# Side chains at a nanobody interface with a DUF995 protein

A tryptophan lies on a strand of our target, a DUF995 domain-containing protein from Hydrogenophaga. It shares the site we will study with a leucine, a phenylalanine and an arginine, also on strands, and with loops that carry a methionine, an aspartate and several threonines.

Target sequence: MRALLSVLLLPLSAMAQSAMPTEFPADTAPISDEALTERMAGKVYRAKLTDGATWRLEYKKNGYAFLNTGTGFSDSGKWSAKQGQLCSEWSRIASSCLETRTNSEAVYIKRATGEVVALRPD

Starting nanobody (VHH): QVQLVESGGGLVQAGGSLRLSCAASGSTSSIYYMGWYRQAPGKERELVAAIITRSGSTYYADSVKGRFTISRDNAKNTVYLQMNSLKPEDTAVYYCAAENSATLTLYWGQGTQVTVSS

Modelled complex:
Amino acid sequence: MRALLSVLLLPLSAMAQSAMPTEFPADTAPISDEALTERMAGKVYRAKLTDGATWRLEYKKNGYAFLNTGTGFSDSGKWSAKQGQLCSEWSRIASSCLETRTNSEAVYIKRATGEVVALRPD
Amino acid sequence: QVQLVESGGGLVQAGGSLRLSCAASGSTSSIYYMGWYRQAPGKERELVAAIITRSGSTYYADSVKGRFTISRDNAKNTVYLQMNSLKPEDTAVYYCAAENSATLTLYWGQGTQVTVSS
């Protein structure tokens, strides 16, 4: 009698890997323009990118947005929610409408680079 | 203040291979991200593959997974896109992009044509 016990061990290398997230977390959902506007308006969000860069994003109720990075870079622009996307028309960096999903913890955006970034309330 | 120079495009038969190169020069010390995008006639530019410089993390579009490989030579600030098992639907202008993490500036190359005949 041959007993073949195959244990599939997925390699877990917590020290060697730093993965760029390109998928939204499974517990996130699309968001309506009204709900996204309510979620962002009058709020400050912070983000930490995979490479350790940091953002502070302020979304004013009057439609202006402000970006500050941990390196001292800053920008300003206008923001809106359109078709479930977080849209920004920036003065210095490229304007965009970014695919957006949310859960109770964060607003997740997919950057033009493909990176999924968590915006967490400040 | 970052210049990107692509090379390696051309005409190839379906099933063939090409290797694209993108060399970055200028103010490259804060380049966070390098990636390949493509644009076919009448279509929007789409992300194909990317690599984050500090972590080495990679991304691939579903349409190219298992066929394309992005790699980077940090010493030369050069990324490569190895494209295997090419299909006619891979026909596009391929653009290299790089992002300066200090200024969030996304730089673009001028593009290289890839044409897959069959």

All structures and binding effects here come from computation, not experiment. Residues are numbered sequentially along each chain, without an antibody numbering scheme.

The starting binder uses all three of its binding loops, or CDRs. In CDR1, Tyr32 rests against target Asp51 and Tyr33 against target Thr113. In CDR2, Ile52, Ser57 and Tyr59 meet target Asp51, Ala19 and Thr22, respectively. In CDR3, Glu99 forms a salt bridge with target Arg111, Thr103 touches target Phe73, and Leu104 lies on target Trp55 and Ile93. Each step is compared with the working design, meaning the best one so far.

## Step 1: A50L and A102E

A50L with A102E — predicted call: worse. Binder Ala50, in CDR2, has no stable target contact, while Ala102, in CDR3, grazes target Thr69, Thr71 and Phe73. The variant cannot be placed reliably on the target. Added bulk or a charge near an aromatic ring may be responsible, but we cannot separate the two. Both alanines stay.

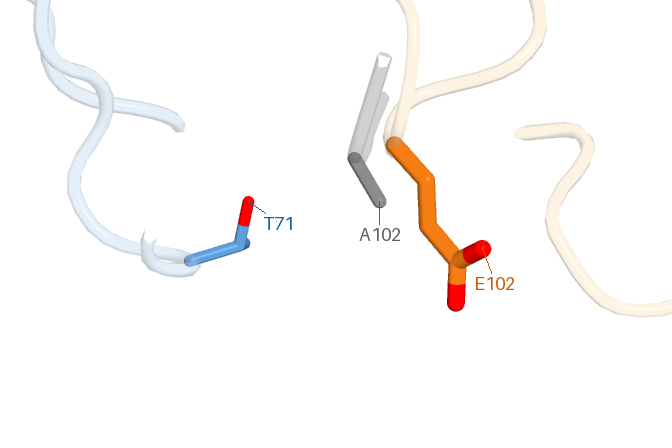
A102E beside target Thr71, with the old side chain gray, the new one orange and the target blue, as in all the close-ups. Dashes in these pictures mark polar contacts in a single prediction; only those that persist from model to model count as bonds in the text.

## Step 2: Y33G and I52T

If Y33G and I52T are made, binding is likely to be poorer. Binder Tyr33 leans on target Thr113 and hydrogen-bonds to its backbone, and binder Ile52 contacts target Asp51. With both made smaller, no dependable pose emerges. Loss of nonpolar surface from CDR1 and CDR2 together is a plausible cause. We keep the starting design.

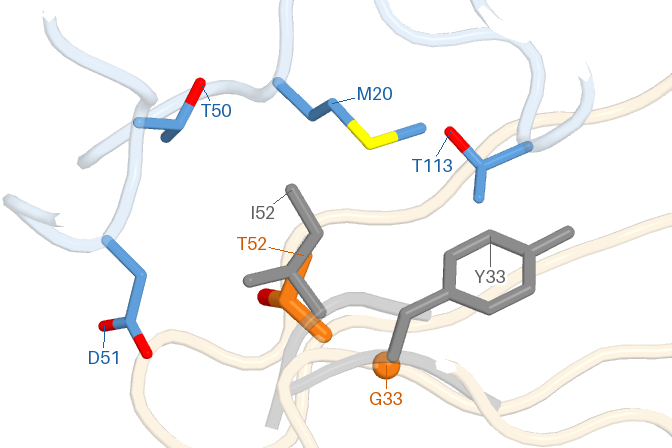
Y33G and I52T laid onto the earlier pose, with target Met20, Thr50, Asp51 and Thr113.

## Step 3: Y32N and Y33F

Next come Y32N and Y33F: predicted binding improves. Binder Asn32 only brushes target Asp51, where tyrosine made fuller contact. Binder Phe33 lacks the hydroxyl and loses the hydrogen bond to target Thr113, but still lies against that residue and now meets target Met20. A nonpolar ring should suit methionine, although this step isolates neither replacement. Both enter the working design.

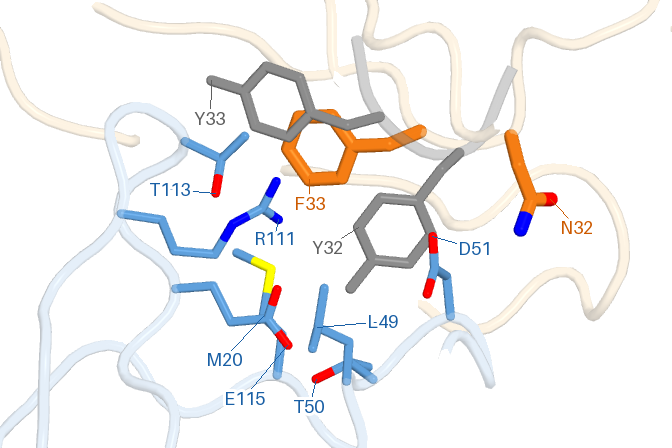
Y32N and Y33F among target residues including Met20, Asp51 and Thr113.

## Step 4: L104W

In this binder, L104W boosts predicted binding. Leucine at this CDR3 position touches target Trp55 and Ile93. Tryptophan keeps those partners and also reaches target Thr69 and Phe73. Its broad indole ring probably covers this largely hydrophobic patch more fully, shielding it from water. Trp104 is carried forward.

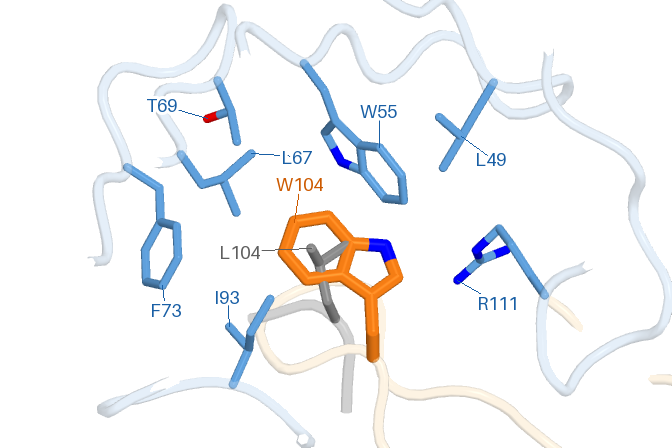
L104W with surrounding target residues, including Trp55, Thr69, Phe73 and Ile93.

## Step 5: N32Y

N32Y — predicted call: far better. Where binder Asn32 scarcely reaches target Asp51, tyrosine nestles against target Leu49, Asp51 and Glu115, and hydrogen-bonds to Glu115 and the Thr50 backbone. The pose shifts as well. Binder Ile52 gains contact with target Met20 and Thr50, binder Arg54 forms a salt bridge with target Asp51, and binder Tyr59 loses a hydrogen bond to target Thr22.

Notice that this restores the original residue, which at the start contacted only target Asp51. With Phe33 and Trp104 in the binder, it appears able to use both its ring and its hydrogen-bonding capacity. What a side chain contributes depends on its setting. Tyr32 joins the working design.

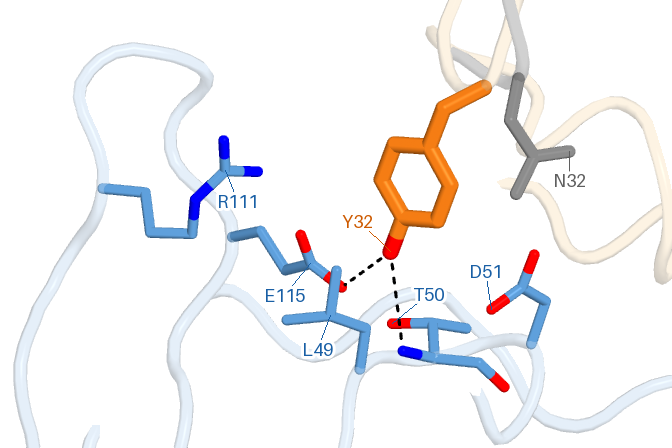
N32Y with the old binder laid onto the new pose, near target Leu49, Thr50, Asp51 and Glu115.

## Step 6: F33L and Y59A

With F33L and Y59A, binding is likely to be better. Binder Leu33 preserves the contacts of phenylalanine with target Met20 and Thr113, so they do not require a ring. Binder Ala59 stays against target Met20 but gives up Thr22. Nearby, binder Ser57 gains a hydrogen bond to target Ser18, and the backbone of binder Thr58 pairs with that of Ser18. Smaller side chains may let CDR2 approach this target loop more closely, though the credit belongs to the pair. We keep both.

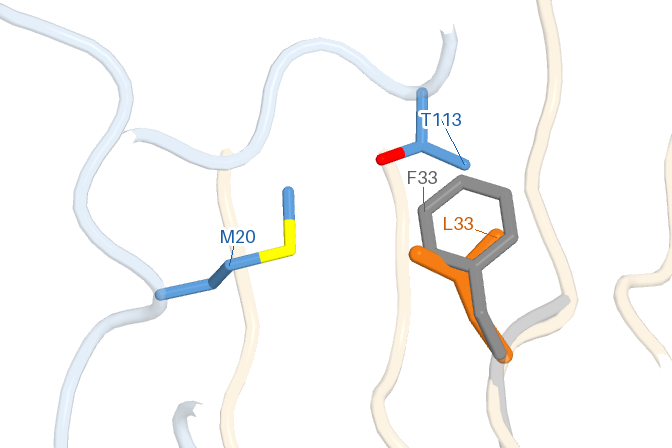
F33L beside target Met20 and Thr113.

## Step 7: S55V

For S55V, predicted binding holds about level. Serine and valine at this CDR2 position both rest against target Asp51, and a nonpolar branch presumably offers an aspartate little. The backbone hydrogen bond between binder Thr58 and target Ser18 disappears without an evident net cost. The working design retains Ser55.

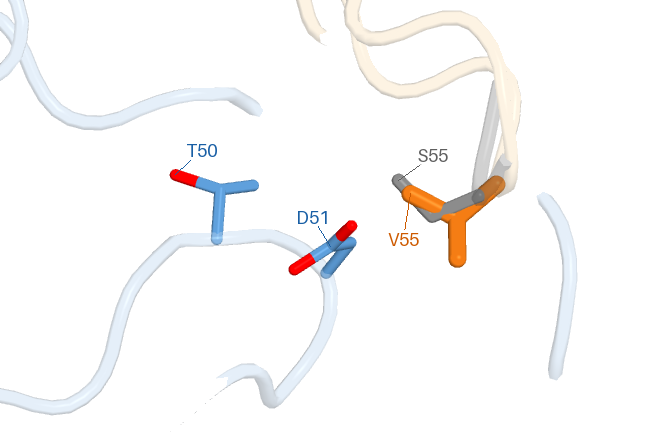
S55V next to target Thr50 and Asp51.

## Step 8: I52M

In this binder, I52M reduces predicted binding. Methionine meets the same target residues as isoleucine: Met20, Thr50 and Asp51. Around it, binder Tyr32 loses its hydrogen bond to the target Thr50 backbone, binder Ser55 trades packing for a hydrogen bond with target Asp51, and binder Trp104 gains contact with target Ala53. The stiffer, branched isoleucine may better support the arrangement around Tyr32. Ile52 stays.

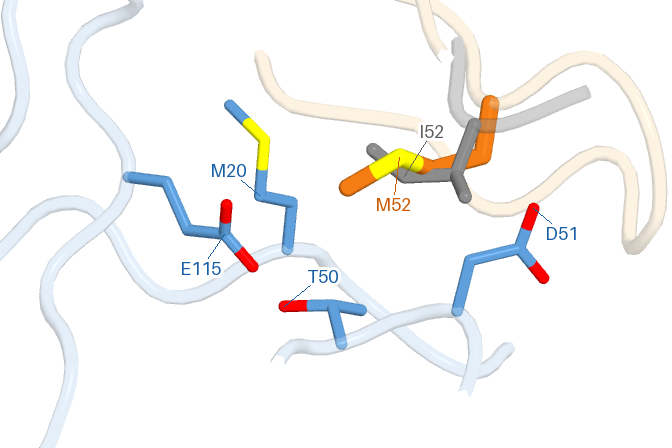
I52M among target Met20, Thr50, Asp51 and Glu115.

## Step 9: Y32W and E99P

Y32W with E99P — predicted call: far worse. The variant has no trustworthy pose, so we can only reason from what is removed. Tryptophan is bulkier than binder Tyr32 and is unlikely to reproduce its hydrogen bonds to target Thr50 and Glu115. Proline cannot form the salt bridge from binder Glu99 to target Arg111, and it constrains the CDR3 backbone. Either could do the damage, and neither is kept.

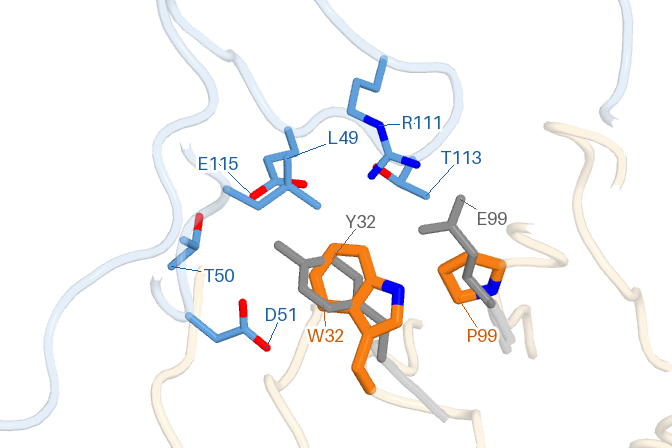
Y32W and E99P laid onto the earlier pose, with target Thr50, Asp51, Arg111 and Glu115 among the residues drawn.

## Step 10: G56A

If G56A is made, binding is likely to be comparable. Glycine and alanine at this CDR2 position both make only glancing contact with target Gln17, so the added methyl group seems to have little to engage or obstruct. Gly56 remains.

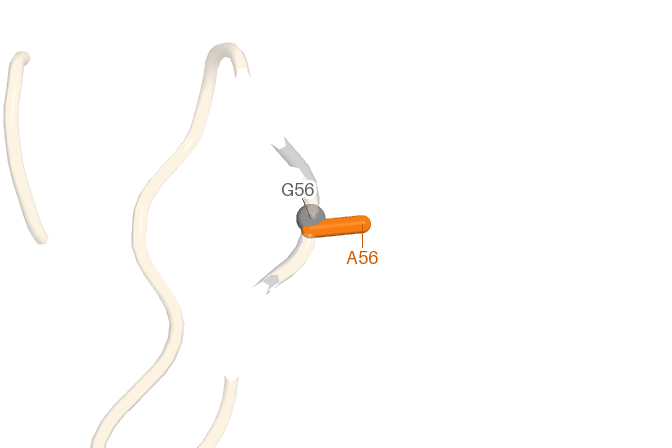
G56A, with no target residue close enough to be drawn.

## Step 11: S57W

Now consider S57W: modelled binding worsens. Binder Ser57 hydrogen-bonds to target Ser18, whereas tryptophan spreads over target Ser18, Ala19 and Thr50. Meanwhile binder Arg54 and Ser55 lose their packing against target Asp51, and binder Thr58 loses its backbone bond to target Ser18. The large ring probably gains its contacts by displacing the rest of CDR2. We keep Ser57.

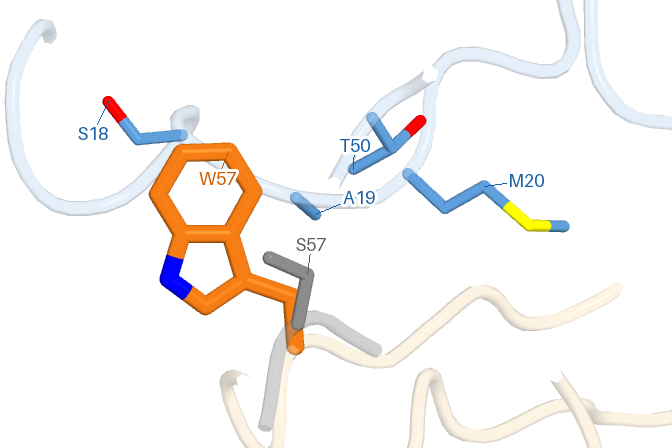
S57W alongside target Ser18, Ala19, Met20 and Thr50.

## Step 12: W104G

In this binder, W104G sharply reduces predicted binding. In the current pose, binder Trp104 covers target Leu49, Trp55 and Phe73, while glycine merely skims target Ile93. Binder Glu99 and Thr103 pick up contacts with target Thr113 and Phe73, respectively, but these evidently do not compensate. Together with step 4, this suggests that the patch rewards a large hydrophobic surface. Trp104 stays.

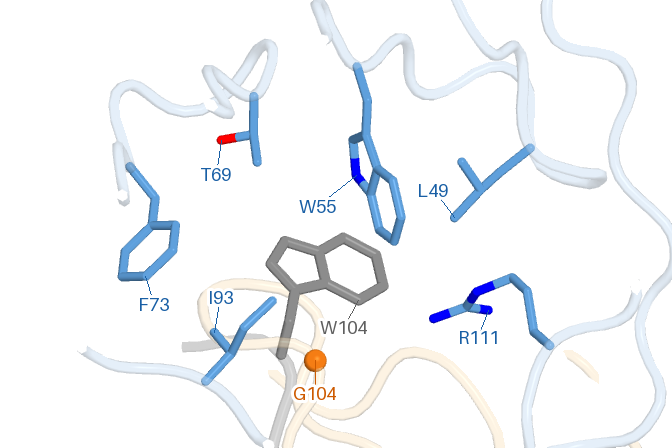
W104G facing target residues including Leu49, Trp55, Phe73 and Ile93.

## Step 13: E99D

E99D — predicted call: worse. Binder Asp99 retains the salt bridge to target Arg111 and adds contact with target Thr113. Binder Leu106 loses its own contact with Thr113, while binder Trp104 gains target Ile93 and Arg111. These exchanges do not clearly explain the result, though the shorter acid may force CDR3 to adjust to reach its partner. Glu99 is retained.

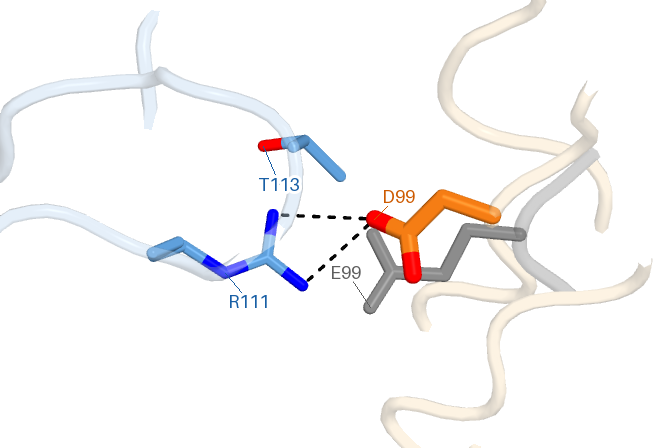
E99D with target Arg111 and Thr113.

## Step 14: T103V

With T103V, binding is expected to be much the same. Binder Thr103 lightly touches target Phe73 and Ile93. Valine, similar in shape but with a methyl in place of the hydroxyl, sits more firmly on Phe73. The closer contact brings no clear benefit, and the working design keeps Thr103.

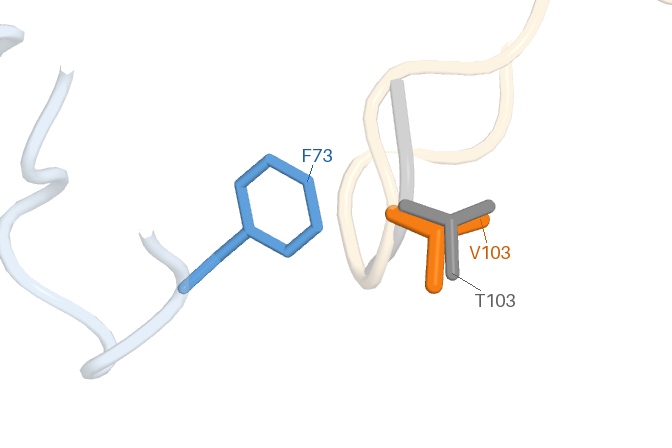
T103V beside target Phe73.

## Step 15: S55R and L106F

Turning to S55R and L106F, computed binding worsens. Binder position 55 still contacts target Asp51, with no salt bridge despite its new positive charge, and binder position 106, in CDR3, still contacts target Thr113. The contacts do not explain the loss or show which replacement causes it. Both are dropped.

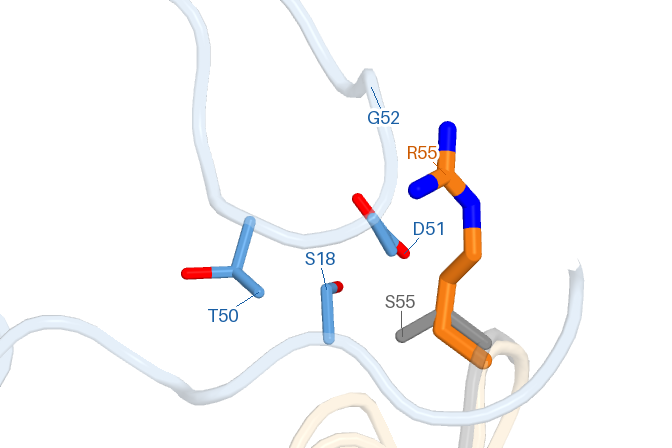
S55R near target Ser18, Thr50, Asp51 and Gly52.

## Step 16: A59R

In this binder, A59R greatly reduces predicted binding. Binder Ala59 tucks against target Met20, and with arginine there the complex has no reliable pose. Size alone is an incomplete explanation, since earlier designs accommodate tyrosine here. A long, charged side chain may fit poorly beside methionine, especially with CDR2 now bonded to that target loop. Ala59 stays.

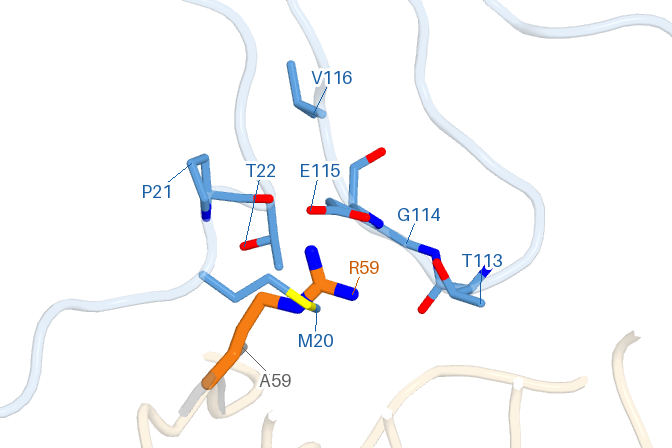
A59R laid onto the earlier pose, near target residues including Met20, Thr22 and Glu115.

## The final design

The best design is the one reached in step 6, and it is predicted to bind far better than the start. Its net replacements are Y33L, Y59A and L104W.

Final sequence: QVQLVESGGGLVQAGGSLRLSCAASGSTSSIYLMGWYRQAPGKERELVAAIITRSGSTAYADSVKGRFTISRDNAKNTVYLQMNSLKPEDTAVYYCAAENSATWTLYWGQGTQVTVSS

The interface is modelled with confidence and extends to the framework. Binder Tyr37 hydrogen-bonds to the backbone of target Thr113, while binder Asp62 lies near target Glu23, a possible repulsion that no step tests.

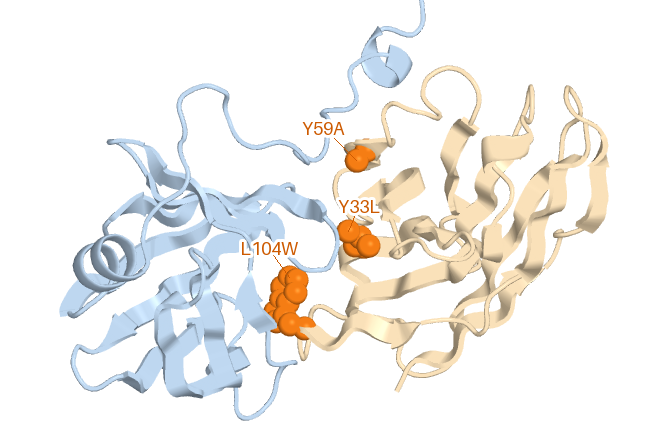
The whole final complex, with the target pale blue, the binder pale orange and the side chains that differ from the start as orange spheres.

## What this target wants from a binder

The predictions favor two aromatic anchors on the binder: a tryptophan at 104 to cover target Leu49, Trp55 and Phe73, and a tyrosine at 32 to lie against target Leu49 and Asp51 while hydrogen-bonding to Thr50 and Glu115. Around target Met20, they favor the binder's compact aliphatic set of Leu33, Ile52 and Ala59. A small, polar Ser57 appears to let the CDR2 backbone pair with the target at Ser18. Complementary charges complete the interface, with binder Arg54 facing target Asp51 and binder Glu99, preferred over aspartate, facing target Arg111.

The predictions argue against removing the ring at binder position 104, and against methionine at 52, tryptophan at 57 or arginine at 59. The unfavorable double replacements warn only against those combinations. Modest changes at binder positions 55, 56 and 103 make little difference. Extra bulk is favored where it covers the target's hydrophobic patch, and disfavored where it seems to disturb the close fit of CDR2.